# Nanobody design against the GTP-binding protein SAR1A

A phenylalanine on one helix marks this site on SAR1A, a small GTPase from flowering plants (Pentapetalae). The starting nanobody covers that ring and reaches a nearby strand and the N-terminal loop. All structures and binding outcomes here are computed, with nothing measured.

Target sequence: MKVDAVVYLVDSCDKERFAESKKELDALLSDEALTNVPFLILGNKIDISYAASEDKLRYSLGLTNFTTGKGKVNLADSNVRPLEVFMCSIVRKMGYGDGFKWLSQYIK

Starting nanobody: EVQLVESGGGLVQAGGSLRLFCAASGFTFSDDIAAWLRQAPGKRREWVALIMPGDSTDYADSVKDRFTISRDNAKNTVSLQMNSLKPEDTAIYFCARFYGGQLGLWGQGTQVTVSS

Here is the predicted structure of the unmutated complex.
């Protein structure tokens, strides 16, 4: 199976599972087959008032210093894997489209 | 073996319609994020349409209100209805799957050519 991108969906309301999500994500990030593959993390359920903020989710998943910017960024010279967190609500149809727009600029 | 196969492409006049199909084997679309992407000659691949678990959708601005992505769980297919086609829609169209940390899986693509 050819690997072109990773999309990882997280329930932003379920803080008890953040440690498990971090463990799974750490395993993917350390996989040598995925070294140059862009990562999109989608923090779902922002329609719920107690959902974790983007910054809280970044911190909980160990991504605070890993994200590479949501703008149009040329990473060819930096040898840095594109990685970002987008908050979304599947039920409200918000946010995931912007995440995929960001991701698509790194898909060959 | 896990595979995606696109079909339904062809030559069509501007203003016309086509319906693309994506058939999956080795997995089901019902639990996946599925997408259509396209690549015109000499251009980067861009996403076109997206369907989420629970069947919420989103579209690129350039195709919004003209294209409709849908899922048929009984046939294990995802389709893209393309209406009011324009020459700038000419591209190879790819079906893709993303879910739960799993990798993007592409078919080989289907060519859509829109003549003026």
């Amino acid at each position: 199976m050819k690997v072109d991108a990773v999309v990882y969906l997280v329930d932003s309301c379920d803080k008890e599972r953040f440690a498990e999500s971090k463990k799974e994500l750490d395993a993917l990030l350390s996989d040598e087959a995925l070294t140059n593959v862009p990562f999109l993390i989608l923090g779902n359920k922002i329609d719920i008032s107690y959902a974790a903020s983007e910054d809280k989710l970044r911190y909980s998943l160990g991504l605070t210093n890993f994200t590479t910017g949501k703008g149009k960024v040329n990473l060819a010279d930096s040898n840095v894997r594109p990685l970002e967190v987008f908050m979304c609500s599947i039920v409200r149809k918000m946010g995931y489209g912007d995440g995929f727009k960001w991701l698509s600029q790194y898909i060959k | 073996e896990v595979q995606l196969v696109e079909s339904g492409g062809g030559l069509v006049q501007a203003g016309g319609s086509l319906r693309l199909f994506c058939a999956a084997s080795g997995f089901t679309f019902s639990d996946d994020i599925a997408a259509w992407l396209r690549q015109a000659p000499g251009k980067r691949r861009e996403w076109v349409a997206l369907i989420m678990p629970g069947d919420s959708t989103d579209y690129a601005d350039s195709v919004k209100d003209r294209f409709t992505i849908s899922r048929d769980n009984a046939k294990n297919t995802v389709s893209l209805q393309m209406n009011s086609l324009k020459p700038e829609d000419t591209a190879i169209y790819f079906c893709a799957r993303f879910y739960g940390g799993q990798l993007g899986l592409w078919g080989q693509g289907t060519q859509v050519t829109v003549s003026s």

Numbering runs sequentially along each chain, not by an antibody scheme. Each trial makes one swap in the nanobody and is compared with the running best, initially the starting design. A swap is carried forward only where stated.

## 1. Asp58 to Tyr

Asp58, in CDR2, rests against the target's helical Tyr96 and Gly97. Tyrosine here is predicted to destabilize the complex. It keeps both partners, and framework Arg45 gains a salt bridge to target Asp4, but nanobody Ile33 leaves target Phe100 and nanobody Trp106 leaves target Ile107. The bulky ring may shift the fit.

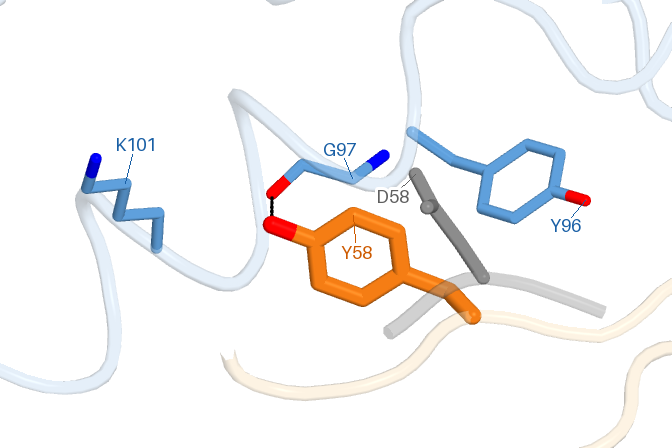
Asp58 to Tyr near target Tyr96, Gly97 and Lys101, with the old side chain gray, the new one orange and target residues blue. Throughout, dashed lines are the polar contacts of just the one model drawn; the discussion ignores those that don't recur across predictions.

## 2. Ser56 to Asp

Ser56, in CDR2, hydrogen-bonds to the backbone of target Ile90 and lies against Ile90 and Lys93. The aspartate variant is expected to be a much weaker binder. No reliable pose emerges. Despite the nearby lysine, a larger side chain that cannot donate a hydrogen bond probably fits poorly against the target backbone.

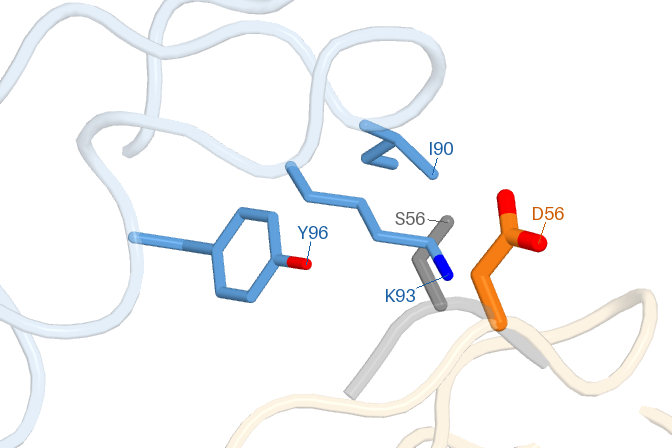
Ser56 to Asp beside target Ile90, Lys93 and Tyr96.

## 3. Asp58 to Ile

Isoleucine replaces the CDR2 aspartate that touches target Tyr96 and Gly97. This swap is predicted to destabilize the complex severely, and the nanobody's placement becomes uncertain. A branched hydrocarbon may crowd the helix, and like tyrosine it removes the negative charge.

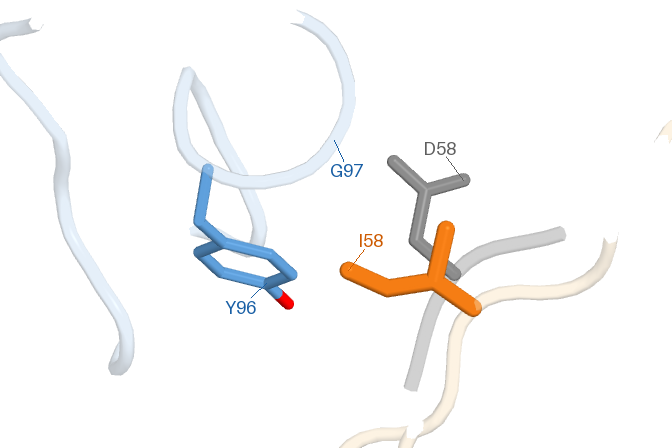
Asp58 to Ile with target Tyr96 and Gly97.

## 4. Met52 to Leu

Met52, in CDR2, makes hydrophobic contact with target Ile90 and Tyr96. With leucine, the nanobody is expected to be a weaker binder, and it has no dependable pose. Both residues are nonpolar, so methionine's longer, unbranched shape probably matters.

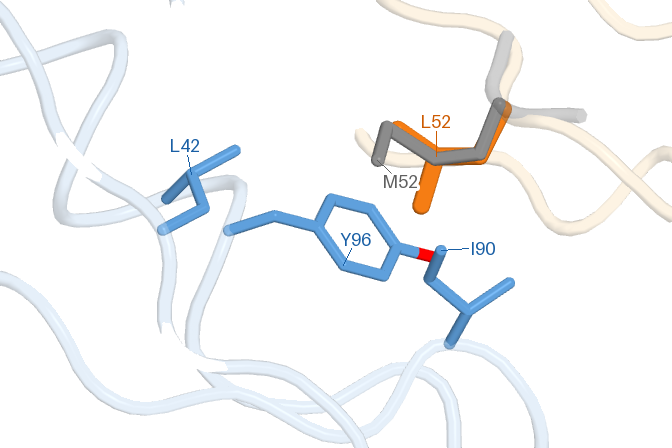
Met52 to Leu, laid onto the earlier design's pose, with target Leu42, Ile90 and Tyr96.

## 5. Leu50 to Gly

Leu50, in CDR2, touches the rings of target Tyr96 and Phe100. Glycine is predicted to destabilize the complex sharply. The modelling finds no convincing arrangement. Removing the side chain likely leaves a gap over the aromatic patch and may loosen the nanobody's own strand.

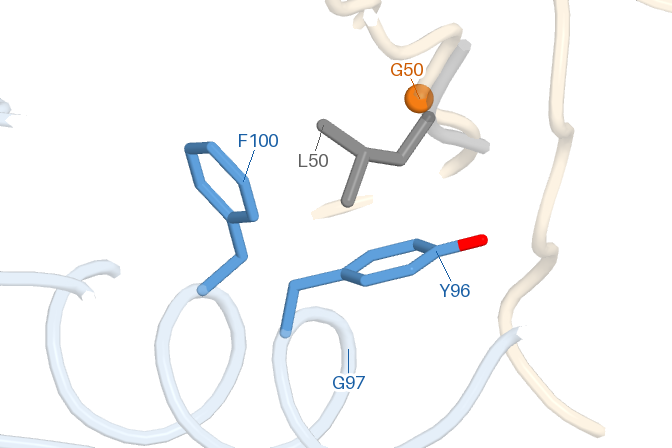
Leu50 to Gly facing target Tyr96, Gly97 and Phe100.

## 6. Leu103 to Glu

Leu103, in CDR3, lies on Met1 and Val3 of the target's N-terminal loop. Predicted stability is about the same with glutamate, and the swap is not kept. Glu103 forms a salt bridge with target Lys2 and touches Leu34. Nanobody Trp106 gains contact with target Val3 but loses its hydrogen bond to Asp4, while nanobody Leu105 leaves target Met1. These gains and losses plausibly cancel.

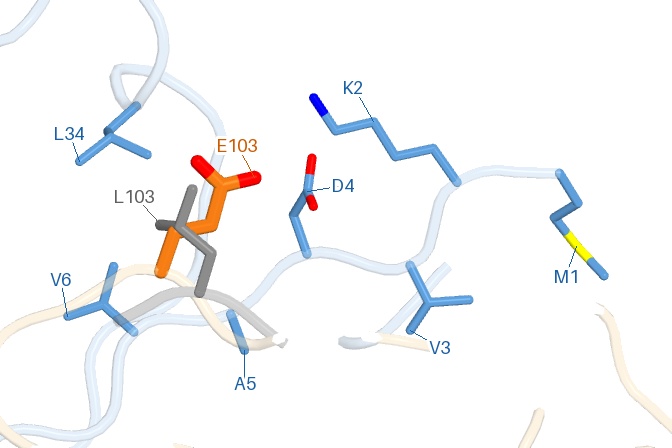
Leu103 to Glu among target Met1 through Val6 and Leu34.

## 7. Phe98 to Pro

Phe98, in CDR3, bridges the target's strand residue Val7 and helical Phe100. Proline is expected to make a weaker binder. Its binding mode is unresolved, but losing the aromatic ring and constraining the base of the loop could both contribute.

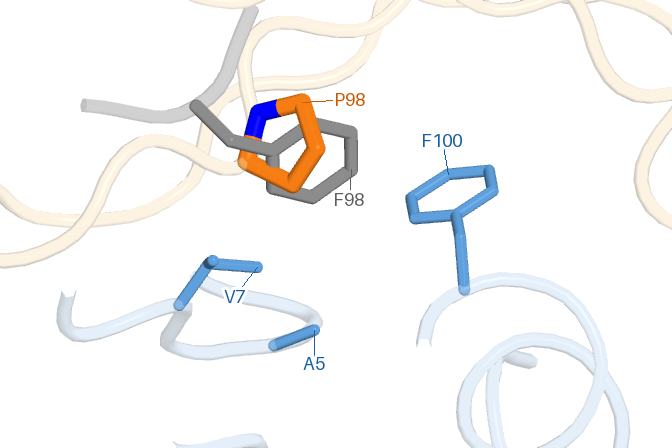
Phe98 to Pro near target Ala5, Val7 and Phe100.

## 8. Pro53 to Glu

Pro53, in CDR2, only grazes target Ile90. A much weaker binder is expected from glutamate, with no trustworthy pose. So light a contact does not explain the loss, though the long, charged side chain may disturb CDR2.

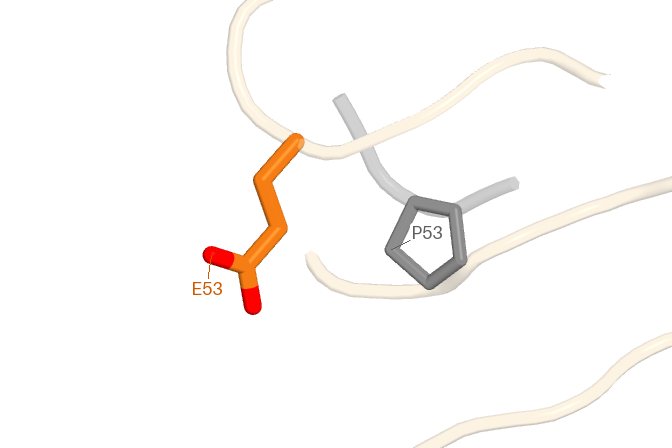
Pro53 to Glu, with no target residue close enough to draw.

## 9. Ser56 to Met

Methionine replaces the CDR2 serine that touches target Lys93 and hydrogen-bonds to the Ile90 backbone. The swap is predicted to destabilize the complex, leaving the docking uncertain. Like aspartate, methionine is larger than serine and lacks its hydroxyl, which suggests a tight, polar spot.

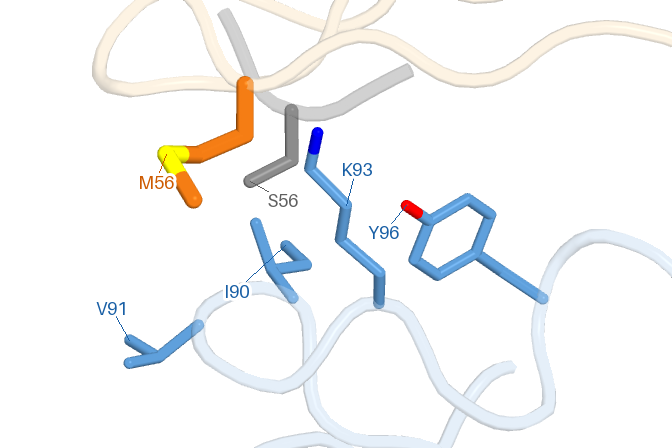
Ser56 to Met beside target Ile90, Val91, Lys93 and Tyr96.

## 10. Met52 to Lys

Lysine takes the place of the CDR2 methionine lying on target Ile90 and Tyr96. The result is expected to be a far weaker binder, without a credible pose. Lysine is also long and unbranched, but burying its charge against this nonpolar surface is probably costly.

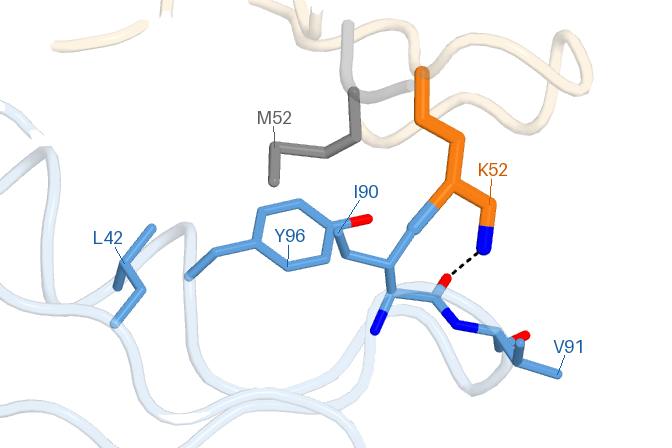
Met52 to Lys near target Leu42, Ile90, Val91 and Tyr96.

## 11. Asp31 to Asn

Asp31, in CDR1, has no consistent contact with the target. Asparagine leaves predicted stability essentially unchanged and is not carried forward. It makes no lasting contact either, so the charge here seems to matter little.

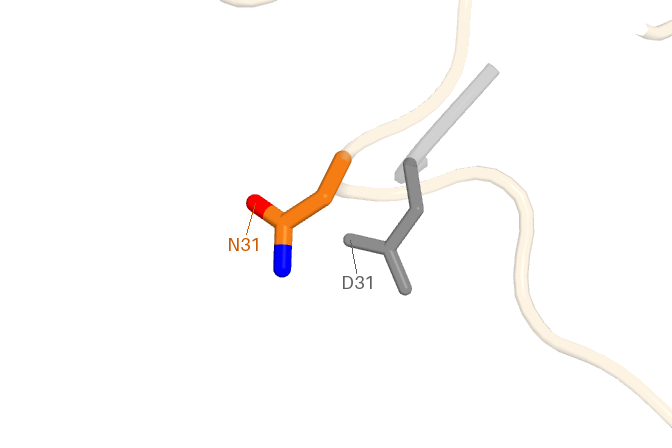
Asp31 to Asn, with no target residue near enough to show.

## 12. Gln102 to Arg

Gln102, in CDR3, brushes target Met1, Val6 and Val7. Arginine is predicted to stabilize the complex, and this variant becomes the running best. Arg102 makes a backbone-to-backbone hydrogen bond with target Val7, lies against Tyr8 and Leu28, and forms a salt bridge with Glu24. Its reach and positive charge may help seat CDR3 along the target strand.

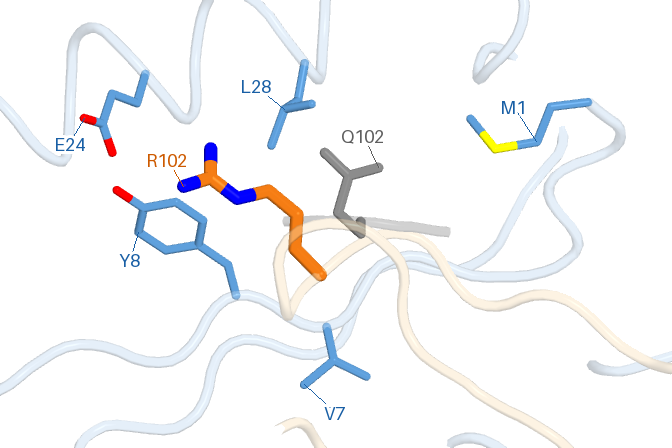
Gln102 to Arg with target Met1, Val7, Tyr8, Glu24 and Leu28.

## 13. Leu50 to Thr

In the Arg102 design, CDR2's Leu50 touches target Tyr96 and Phe100. The threonine variant is expected to be a stronger binder and takes over as the running best. Thr50 keeps only the Phe100 contact, while nanobody Ser56 gains a hydrogen bond to target Tyr96. A compact, branched side chain may cover the phenylalanine while letting CDR2 settle against the tyrosine.

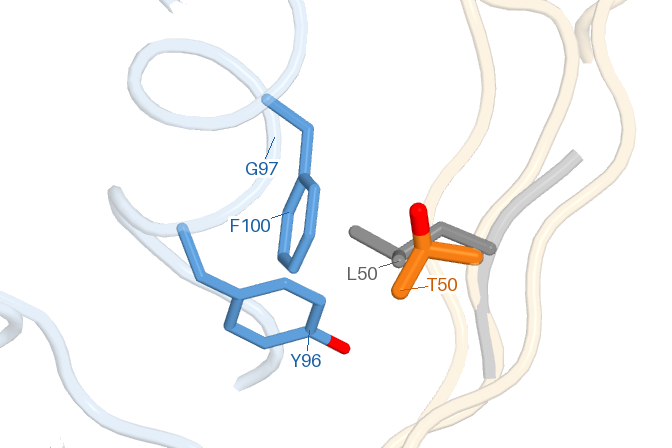
Leu50 to Thr facing target Tyr96, Gly97 and Phe100.

## 14. Thr50 to Asn

Thr50 of CDR2 now rests on target Phe100. Asparagine is predicted to destabilize the complex greatly. It touches both Tyr96 and Phe100 on the target, as leucine did, so contact alone does not explain the result. A polar amide probably pays a price for burial against these rings.

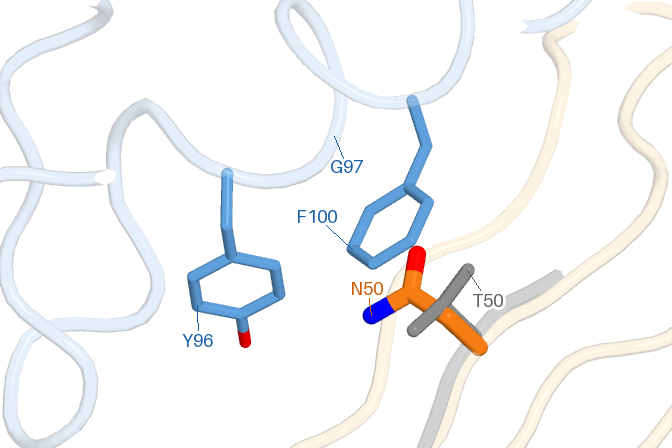
Thr50 to Asn near target Tyr96, Gly97 and Phe100.

## 15. Ser56 to Thr

In the running best, CDR2's Ser56 touches target Ile90 and hydrogen-bonds to its backbone and to Tyr96. Threonine is expected to give a weaker binder. It retains both bonds and also touches target Lys93, so the contacts offer no clear cause. Even one added methyl may be too much here.

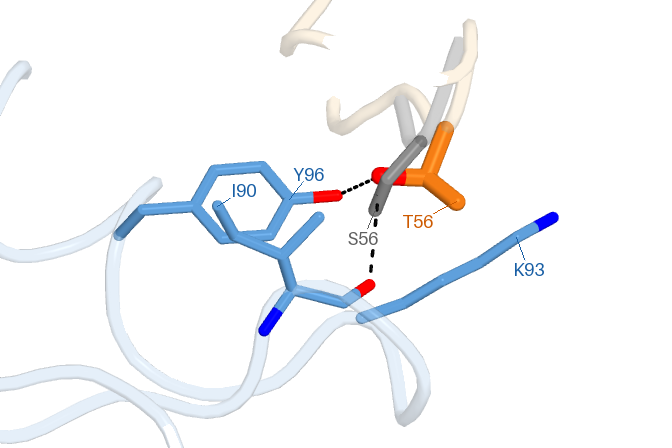
Ser56 to Thr beside target Ile90, Lys93 and Tyr96.

## 16. Asp58 to Trp

CDR2's Asp58 still sits against target Tyr96 and Gly97. Placing tryptophan here is predicted to destabilize the complex. Trp58 keeps those partners and reaches target Phe100 and Lys101. However, framework Trp47 loses target Gly97 and Lys101, and nanobody Ser56 touches target Lys93 but loses its bond to Tyr96. The large ring seems to gain contacts at its neighbours' expense.

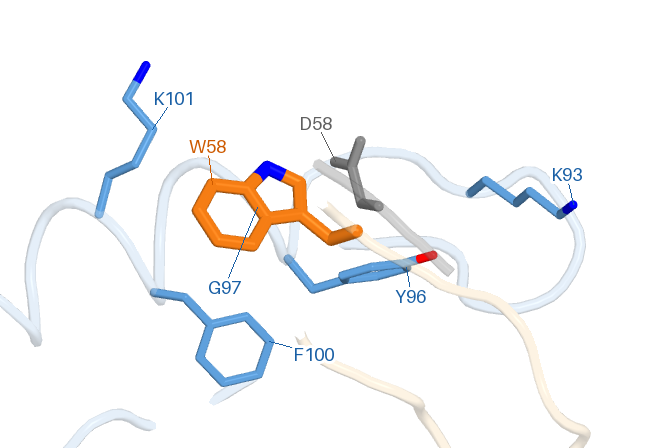
Asp58 to Trp with target Lys93, Tyr96, Gly97, Phe100 and Lys101.

## 17. Thr50 to Ser

Serine removes the methyl from the CDR2 threonine on target Phe100. A weaker binder is expected. Ser50 still touches the ring, but probably covers it less well with so little nonpolar surface.

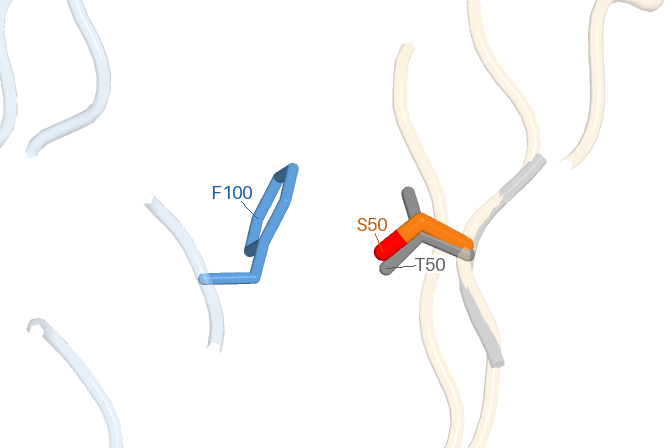
Thr50 to Ser against target Phe100.

## 18. Pro53 to Thr

CDR2's Pro53 makes only glancing contact with target Ile90. Threonine is predicted to leave stability about where it was, and is not adopted. It too grazes Ile90, while nanobody Ala35 gains contact with target Phe100 and nanobody Trp106 adds a backbone hydrogen bond to target Asp4. Proline itself thus seems dispensable, and glutamate's length or charge is the likelier problem.

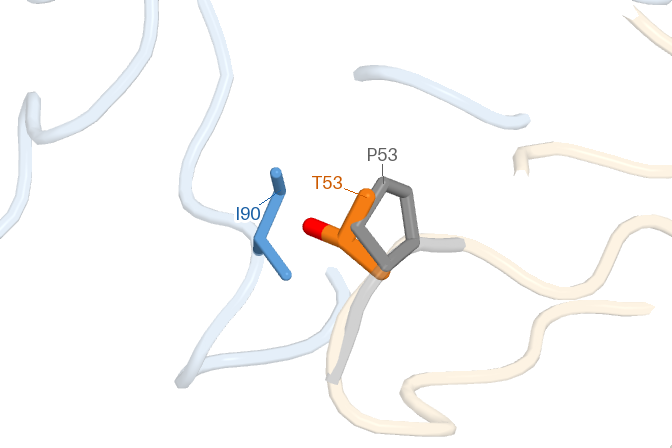
Pro53 to Thr next to target Ile90.

## The resulting design

The overall best carries Gln102 to Arg and Leu50 to Thr. It has a confidently modelled interface and is expected to be a much stronger binder than the start.

Final nanobody: EVQLVESGGGLVQAGGSLRLFCAASGFTFSDDIAAWLRQAPGKRREWVATIMPGDSTDYADSVKDRFTISRDNAKNTVSLQMNSLKPEDTAIYFCARFYGGRLGLWGQGTQVTVSS

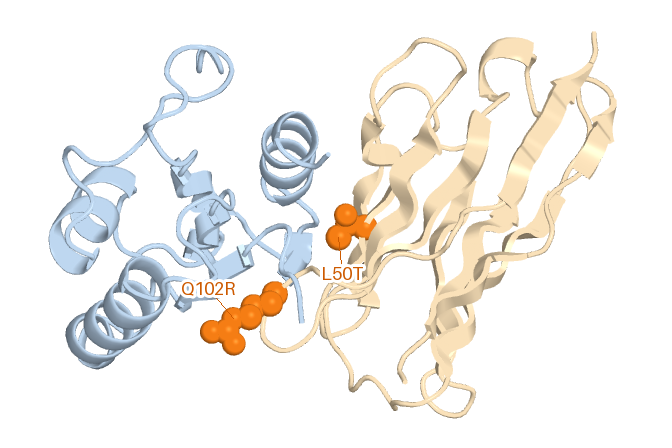
The whole final complex, with the target pale blue, the nanobody pale orange and side chains that differ from the start as orange spheres.

## What the predictions favor

The interface centres on target Phe100, covered by nanobody Ile33, Trp47, Thr50, Met52 and Phe98. The predictions favor a compact, partly nonpolar threonine at 50, a flexible, hydrophobic methionine at 52 and an aromatic ring at 98. Beside target Ile90, Tyr96 and Gly97, they favor a small hydroxyl at nanobody position 56 and aspartate at 58.

In the final model, the backbones of CDR3's Gly101 and Leu103 hydrogen-bond with the target backbone at Val7, Asp4 and Ala5. Arginine is preferred over glutamine at 102, although it now rests on target Val3, so its earlier salt bridge to Glu24 is uncertain.

On the nanobody, the predictions argue against glycine, serine or asparagine at 50, leucine or lysine at 52, glutamate at 53, anything larger than serine at 56, bulky uncharged residues at 58 and proline at 98. Positions 31 and 103 each tolerate the one swap tried. Extra contacts alone are a poor guide to predicted stability, especially when they displace a neighbour's.